Our starting design is an antibody Fv set against the N-terminal stretch and a neighbouring strand of rat C-C motif chemokine 20.

The target: SNFDCCLTYTKNVYHHARNFVGFTTQMADEACDINAIIFHLKSKRSVCADPKQIWVKRILHLLSLRTKKM

The starting heavy chain (HC) and light chain (LC): VH: QVQLVQSGAEVKKPGASVKVSCKAFGYTSDDYLSHWVRQAPGQGLEWVGWILLSKGSTRYAQKFQGRVTMTRDTSISTAYMELSRLRSDDTAVYYCARRNATEHGGLISWGQGTMVTVSS VL: DIQMTQSPSSVSASVGDRVTIACQASQYISDLLNWYQQRPGKAPQLLIYAADVLASGVPSRFSGSGSGTDFTLTINSLQPEDFATYYCQQSYRSLITFGGGTKLEIK

Computed backbone of the complex, before any changes:
Amino acid sequence: SNFDCCLTYTKNVYHHARNFVGFTTQMADEACDINAIIFHLKSKRSVCADPKQIWVKRILHLLSLRTKKM
Amino acid sequence: QVQLVQSGAEVKKPGASVKVSCKAFGYTSDDYLSHWVRQAPGQGLEWVGWILLSKGSTRYAQKFQGRVTMTRDTSISTAYMELSRLRSDDTAVYYCARRNATEHGGLISWGQGTMVTVSS
Amino acid sequence: DIQMTQSPSSVSASVGDRVTIACQASQYISDLLNWYQQRPGKAPQLLIYAADVLASGVPSRFSGSGSGTDFTLTINSLQPEDFATYYCQQSYRSLITFGGGTKLEIK
């Protein structure tokens, strides 16, 4: 069974990674209709984001820097 | 804060159709899945389906496939559920409920319910 | 279909008691399990999401736990307003399903 797929993307734009603890990648396939980055918040909520958006790529980069410092 | 107000109680004969409305008050920038959940007298909650308000796409429980149609009119912030070929076991309170479509979470807002009675 | 089984179907308790309600999924659902409270004659209200995160405005006497297939809702020090029916609901799939409910009655 599939994890609950993102069906659309947030219209919010995030400029900082401080509220995010990580992400999951959703690939479009027979179970999910769209590609998405699912950002995970400290509150255990998740935010569906468009992988093509510049702010999303920036947040992914910022999260990668966090793991390198560890 | 989104407030969901549903249309009034309906009494129908078997074989008829019913269309229940769910109007939202209080706007947000986020998109929503508008779910419909029914509850027969003295029974538990049963999911009927959802409509994605921005796109109009729908998913229905298999039990209702072919008998239910969900639509929306974004200009008046209203979702609709129509159930056809009614039977006595469709007697229930029908709730609309919303989940933020861009987040994973629960059904954060619920309408007051619409009693639909199907009697021969 | 992911089936959700709640136990017990009803429980009788007094104000001040601690009550635990169980919910079991027929397959793995991670922590994507929500709990709802339904007072008599009222619509359900979201109580807990993601197995253990209290929804806004929910008193701290409510707590949730579990992951995978087995989940619990615990109410510490029951209050009169807590006598209601409680439902679990999986959100692992967008084709959501509810448990059968647990009615919490005053003893």

Numbering runs sequentially along each chain, without an antibody scheme. Every structure here, and every verdict on whether binding rises, falls or holds, is computed rather than measured.

In CDR-H3, HC T102 and H104 form backbone hydrogen bonds with target C48 and S46, while HC R99 pairs with target D4. HC L33 and W50 rest against target L7. LC L32 and Y92 meet target F3, and LC D31 and D52 form salt bridges with target K44. This is our first parent, the best design so far, on which each round builds.

Relative to the parent, is the LC D52Q variant a tighter or a looser binder? Much looser, by prediction. Glutamine stays polar but lacks the charge that pairs with target K44, and no reliable pose emerges. That attraction probably helps seat this parent, so the aspartate stays.

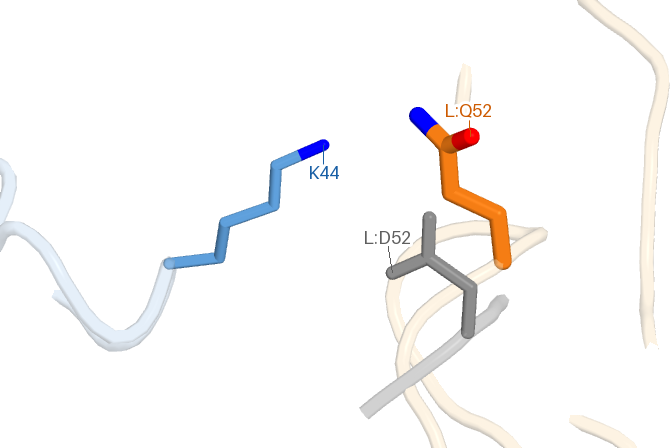
LC D52Q beside target K44, with the old side chain gray, the new one orange and target residues blue. These views use one predicted model apiece and draw its polar contacts as dashes; only those that persist from model to model count as bonds in the text.

So if I introduce HC K55T/LC R93S, does binding go down? Yes, it is predicted to drop. HC K55 hydrogen-bonds to the backbone of target L7, whereas LC R93 only grazes the N-terminus. Threonine may be too short for that bond, but the pose is uncertain and either replacement could be responsible.

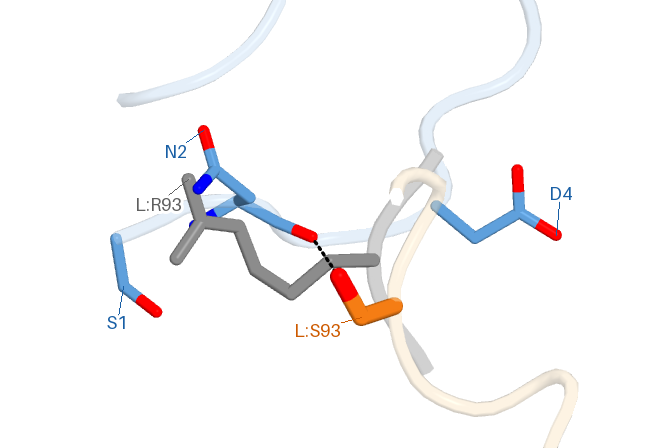
LC R93S near target S1, N2 and D4.

What's the likely effect of HC T102Q? Likely a loss in binding. The threonine nestles against target T8, Y9 and T10 while its backbone bonds to C48. The variant cannot be placed with confidence; perhaps a longer, flexible side chain fits this spot less well than a compact, branched one.

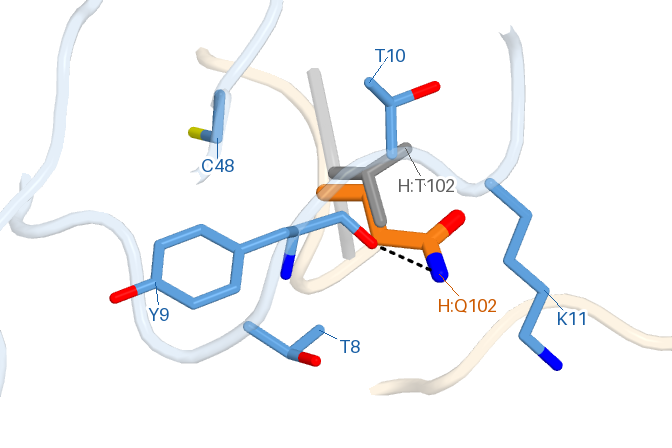
HC T102Q with target T8 through K11 and C48.

Is LC D31I tighter or looser than the parent? Looser, as modelled. Isoleucine cannot keep the salt bridge to target K44, and the pose becomes doubtful. A greasy side chain may offer these polar surroundings nothing in return.

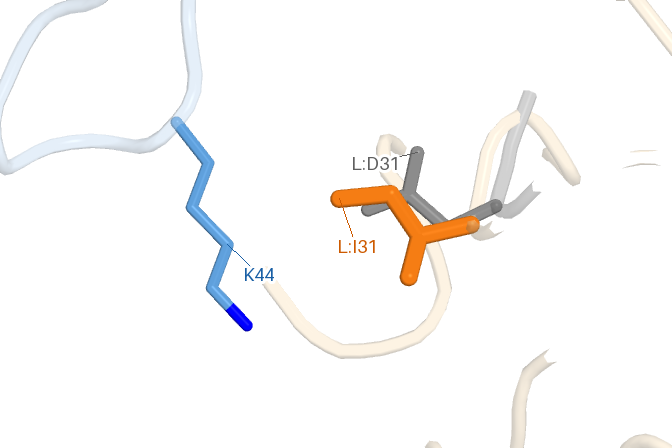
LC D31I beside target K44.

If I introduce HC T102S/LC D52A/LC R93K, does binding go down? Yes, predicted binding drops sharply, with no dependable pose. Serine removes a methyl group beside target T8 through T10, alanine removes the charge facing K44, and lysine alters a marginal contact. The first two look costlier, though this round cannot separate them.

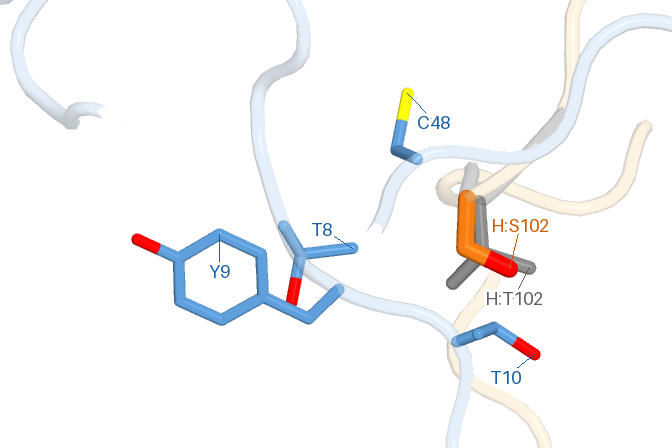
HC T102S against target T8, Y9, T10 and C48.

What should we expect from HC H104Y/LC D31Q/LC V53H? Likely a loss. HC H104 lies among target F3, D4, I38 and S46 and hydrogen-bonds to the D4 backbone, a niche that tyrosine may overfill. Both LC replacements also change partners of target K44, and no clear pose shows which matters.

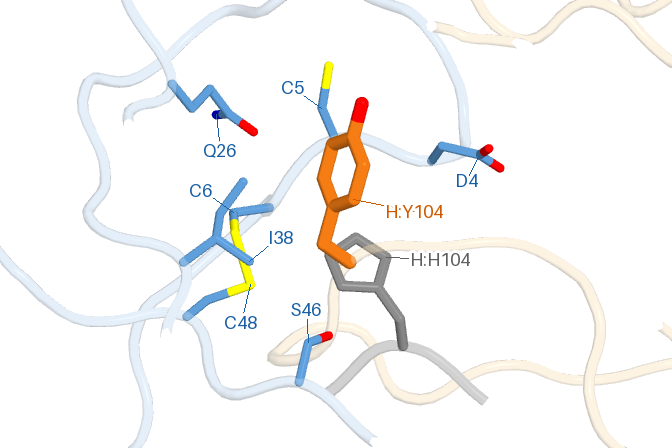
HC H104Y among target residues including D4, C5, I38 and S46.

Does HC T102R/LC S91G/LC S94P make a tighter or a looser binder? A far looser one, computationally. Arginine brings bulk to the threonine's seat by target T8 through T10. Proline could disturb the backbone bond from LC S94 to target D4, and glycine could slacken the same loop. Without a settled pose, these remain inferences.

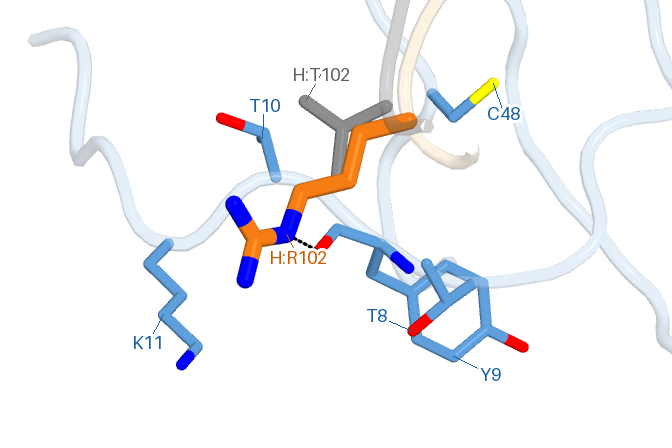
HC T102R with target T8 through K11 and C48.

So if I introduce HC R59L/A101Y, does binding fall? Yes, steeply in the prediction. HC R59 has no lasting target contact and A101 only brushes target T8, so lost contacts explain little. Tyrosine might crowd the interface, but its placement is unresolved.

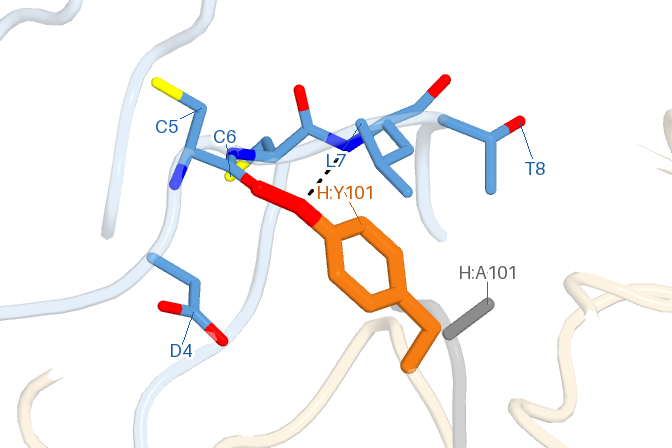
HC A101Y alongside target D4 through T8.

What's the likely effect of HC S29Q/LC R93T? Likely no real change. The glutamine just reaches target K11 and N12, where serine had no steady contact, and the threonine trades arginine's glancing contacts for packing against target N2. The starting design remains the parent.

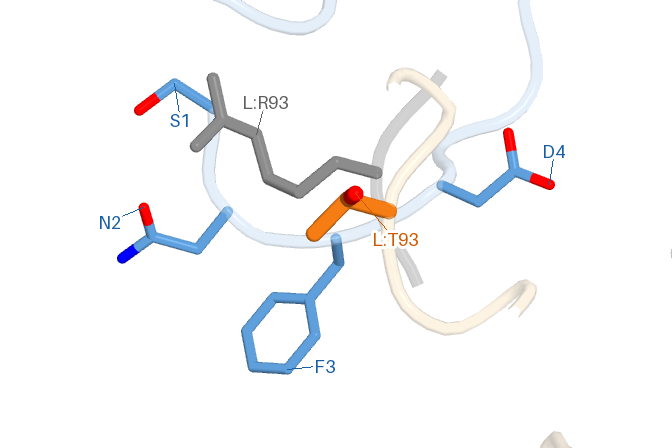
LC R93T near target S1 through D4.

Is HC D31E/K55Y tighter or looser? Looser, the prediction says, and without a trustworthy pose. HC D31 only skims target T8, and glutamate keeps its charge. Tyrosine removes the amine available to the target L7 backbone. Both rounds replacing HC K55 fare worse, which is suggestive, though neither isolates it.

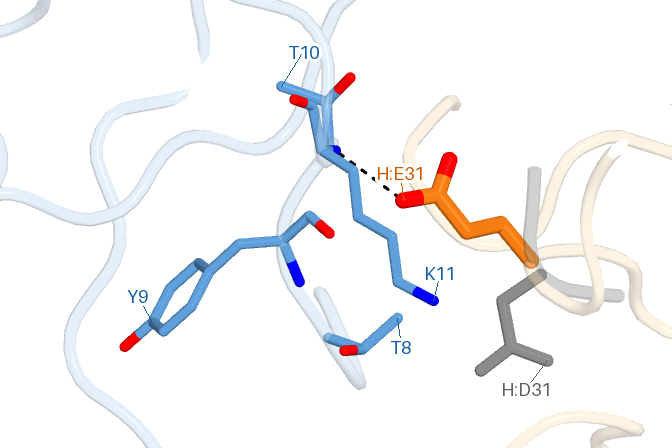
HC D31E beside target T8 through K11.

If I introduce HC A101N/HC H104R/LC V53E, does binding go down? Yes, it is expected to drop. Glutamate near target K44 sounds attractive, but it replaces a valine already packed there. Arginine cannot copy the histidine ring's fit by target D4 and S46, and asparagine adds bulk near T8. No firm pose singles out a cause.

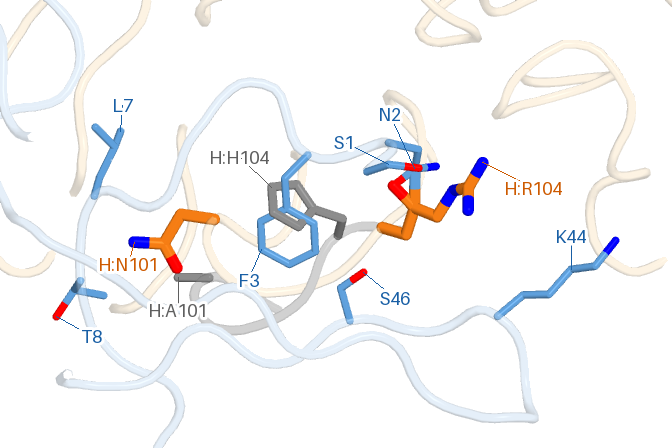
HC H104R and A101N with target residues including F3, L7, T8 and S46.

What is HC D30T/HC S34I/LC R93N likely to do? Likely a large loss. Neither HC residue holds the target, and LC R93 merely grazes target S1, N2 and D4. The contacts do not explain this result, and the variant's pose is uncertain.

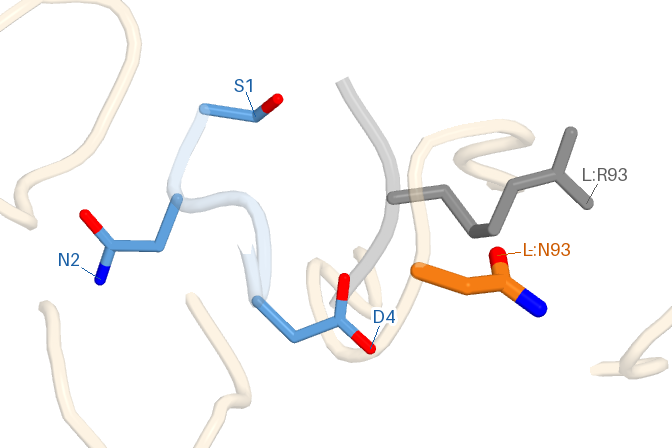
LC R93N near target S1, N2 and D4.

Relative to the parent, is HC L53I/LC L32S tighter or looser? Tighter, by prediction, and both replacements carry forward. HC position 53 has no steady contact before or after. The serine gives up leucine's packing on target F3, while LC R93 gains a backbone hydrogen bond with F3. A smaller side chain may let the target's N-terminus settle against CDR-L3, though neither replacement is tested alone.

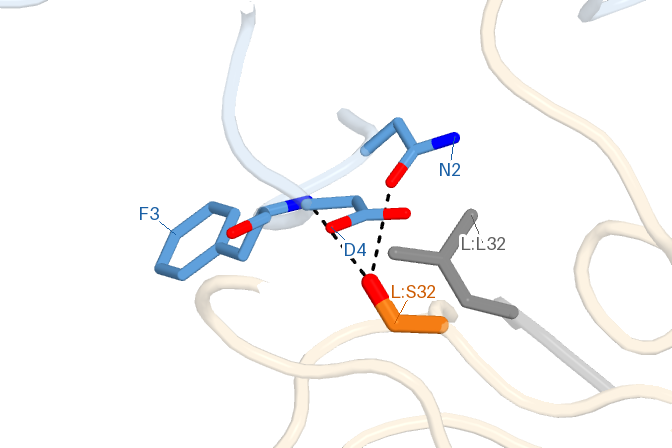
LC L32S beside target N2, F3 and D4.

So if I introduce LC D31K, does binding go down? No, predicted binding goes up, and this becomes the parent. The salt bridges from LC D31 and D52 to target K44 disappear, and the lysine only brushes F3. Meanwhile HC E103 gains packing on target V47, and LC R93 on target A31. Since isoleucine here fared worse, albeit in an earlier parent, simply removing the acid seems insufficient; lysine may favor a shifted fit that repays the lost bridges.

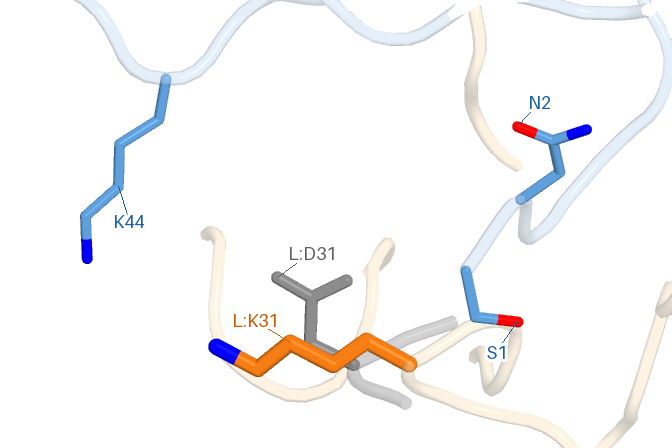
LC D31K with target S1, N2 and K44.

What's the likely effect of LC S30W/R93N? Likely a heavy loss, with no convincing pose. LC S30 sits against target F3, where tryptophan may not fit. LC R93 now has a backbone bond to target F3, packing on A31 and a salt bridge to D29, which asparagine cannot supply. A once marginal position may have become important.

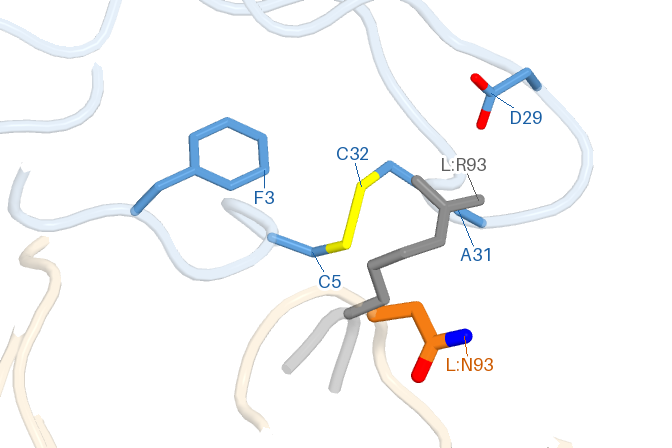
LC R93N among target F3, C5, D29, A31 and C32.

Is HC R99K/HC L107E/LC I29N tighter or looser than the parent? Tighter, as computed, so all three are kept. HC K99 gives up arginine's salt bridge to target D4, HC position 107 still makes no steady contact, and LC N29 now grazes target N2. Elsewhere, LC D52 regains target K44, LC Y49 packs against R45 and LC S91 against D4, while HC E103 leaves V47. The benefit may be an indirect reseating, which we cannot assign to any one replacement.

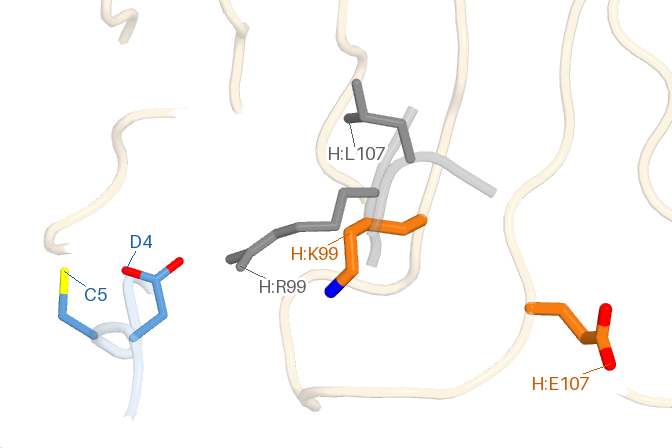
HC R99K and L107E with target D4 and C5.

If I introduce LC S30G, does binding go down? No, it holds about steady in the prediction. The serine's hydrogen bond to the target N2 backbone goes, as does that from HC H104 to D4. Glycine only skims target F3, but LC Y28 now leans on that ring, perhaps compensating. The parent keeps its serine.

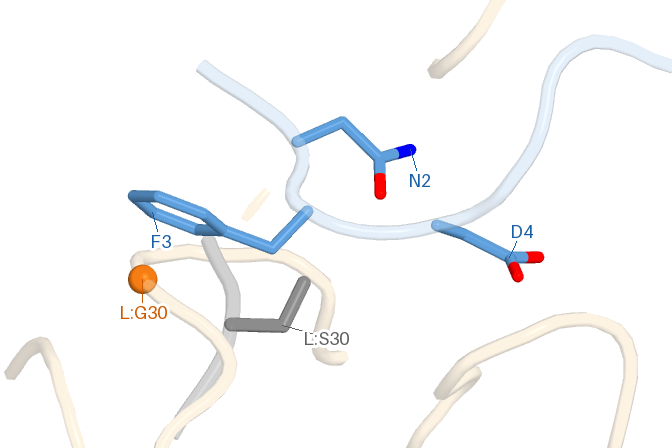
LC S30G beside target N2, F3 and D4.

What should we expect from HC L33R/LC Y92F? Likely a large loss. Arginine puts a charge where leucine meets the hydrophobic target L7, while phenylalanine removes a hydroxyl from a residue now only faintly touching target S1 and D4. The arginine is the likelier cause, but the replacements come together and give no reliable pose.

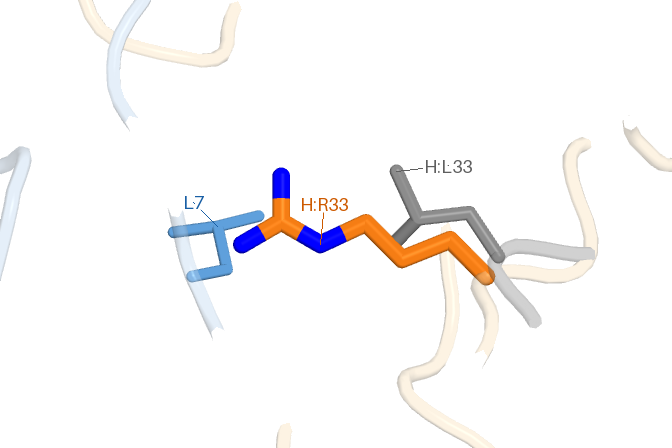
HC L33R beside target L7, with the variant laid onto the parent's pose.

The best design overall therefore carries HC L53I/R99K/L107E and LC I29N/D31K/L32S. It is predicted to bind far better than the start, with a confidently modelled interface.

Its sequence: VH: QVQLVQSGAEVKKPGASVKVSCKAFGYTSDDYLSHWVRQAPGQGLEWVGWILISKGSTRYAQKFQGRVTMTRDTSISTAYMELSRLRSDDTAVYYCARKNATEHGGEISWGQGTMVTVSS VL: DIQMTQSPSSVSASVGDRVTIACQASQYNSKSLNWYQQRPGKAPQLLIYAADVLASGVPSRFSGSGSGTDFTLTINSLQPEDFATYYCQQSYRSLITFGGGTKLEIK

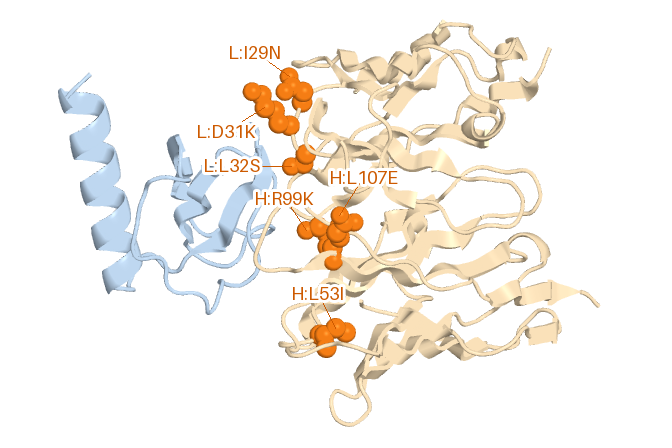
The whole final complex, with the target pale blue, the binder pale orange and side chains that differ from the start as orange spheres.

So what does this target want? The predictions favor a CDR-H3 that pairs with the backbone of target S46 and C48, with compact threonine at HC 102 and histidine at HC 104. They favor hydrophobic HC L33, W50 and L52 around target L7, with HC K55 reaching its backbone. Opposite charges meet as well: LC D52 with target K44, HC E103 with target R45, HC D31 with target K11, and LC R93 with target D29.

Along the target's N-terminus, the favored design has small residues at LC 30 and 32, lysine at LC 31, and hydrogen bonds from the LC backbone to target N2 and D4. The predictions argue against neutralizing LC D52, lengthening HC T102 or putting isoleucine at LC 31. Less certainly, since the evidence comes from combined replacements, they also discourage charge at HC 33 and extra bulk at HC 101, HC 104 or LC 30.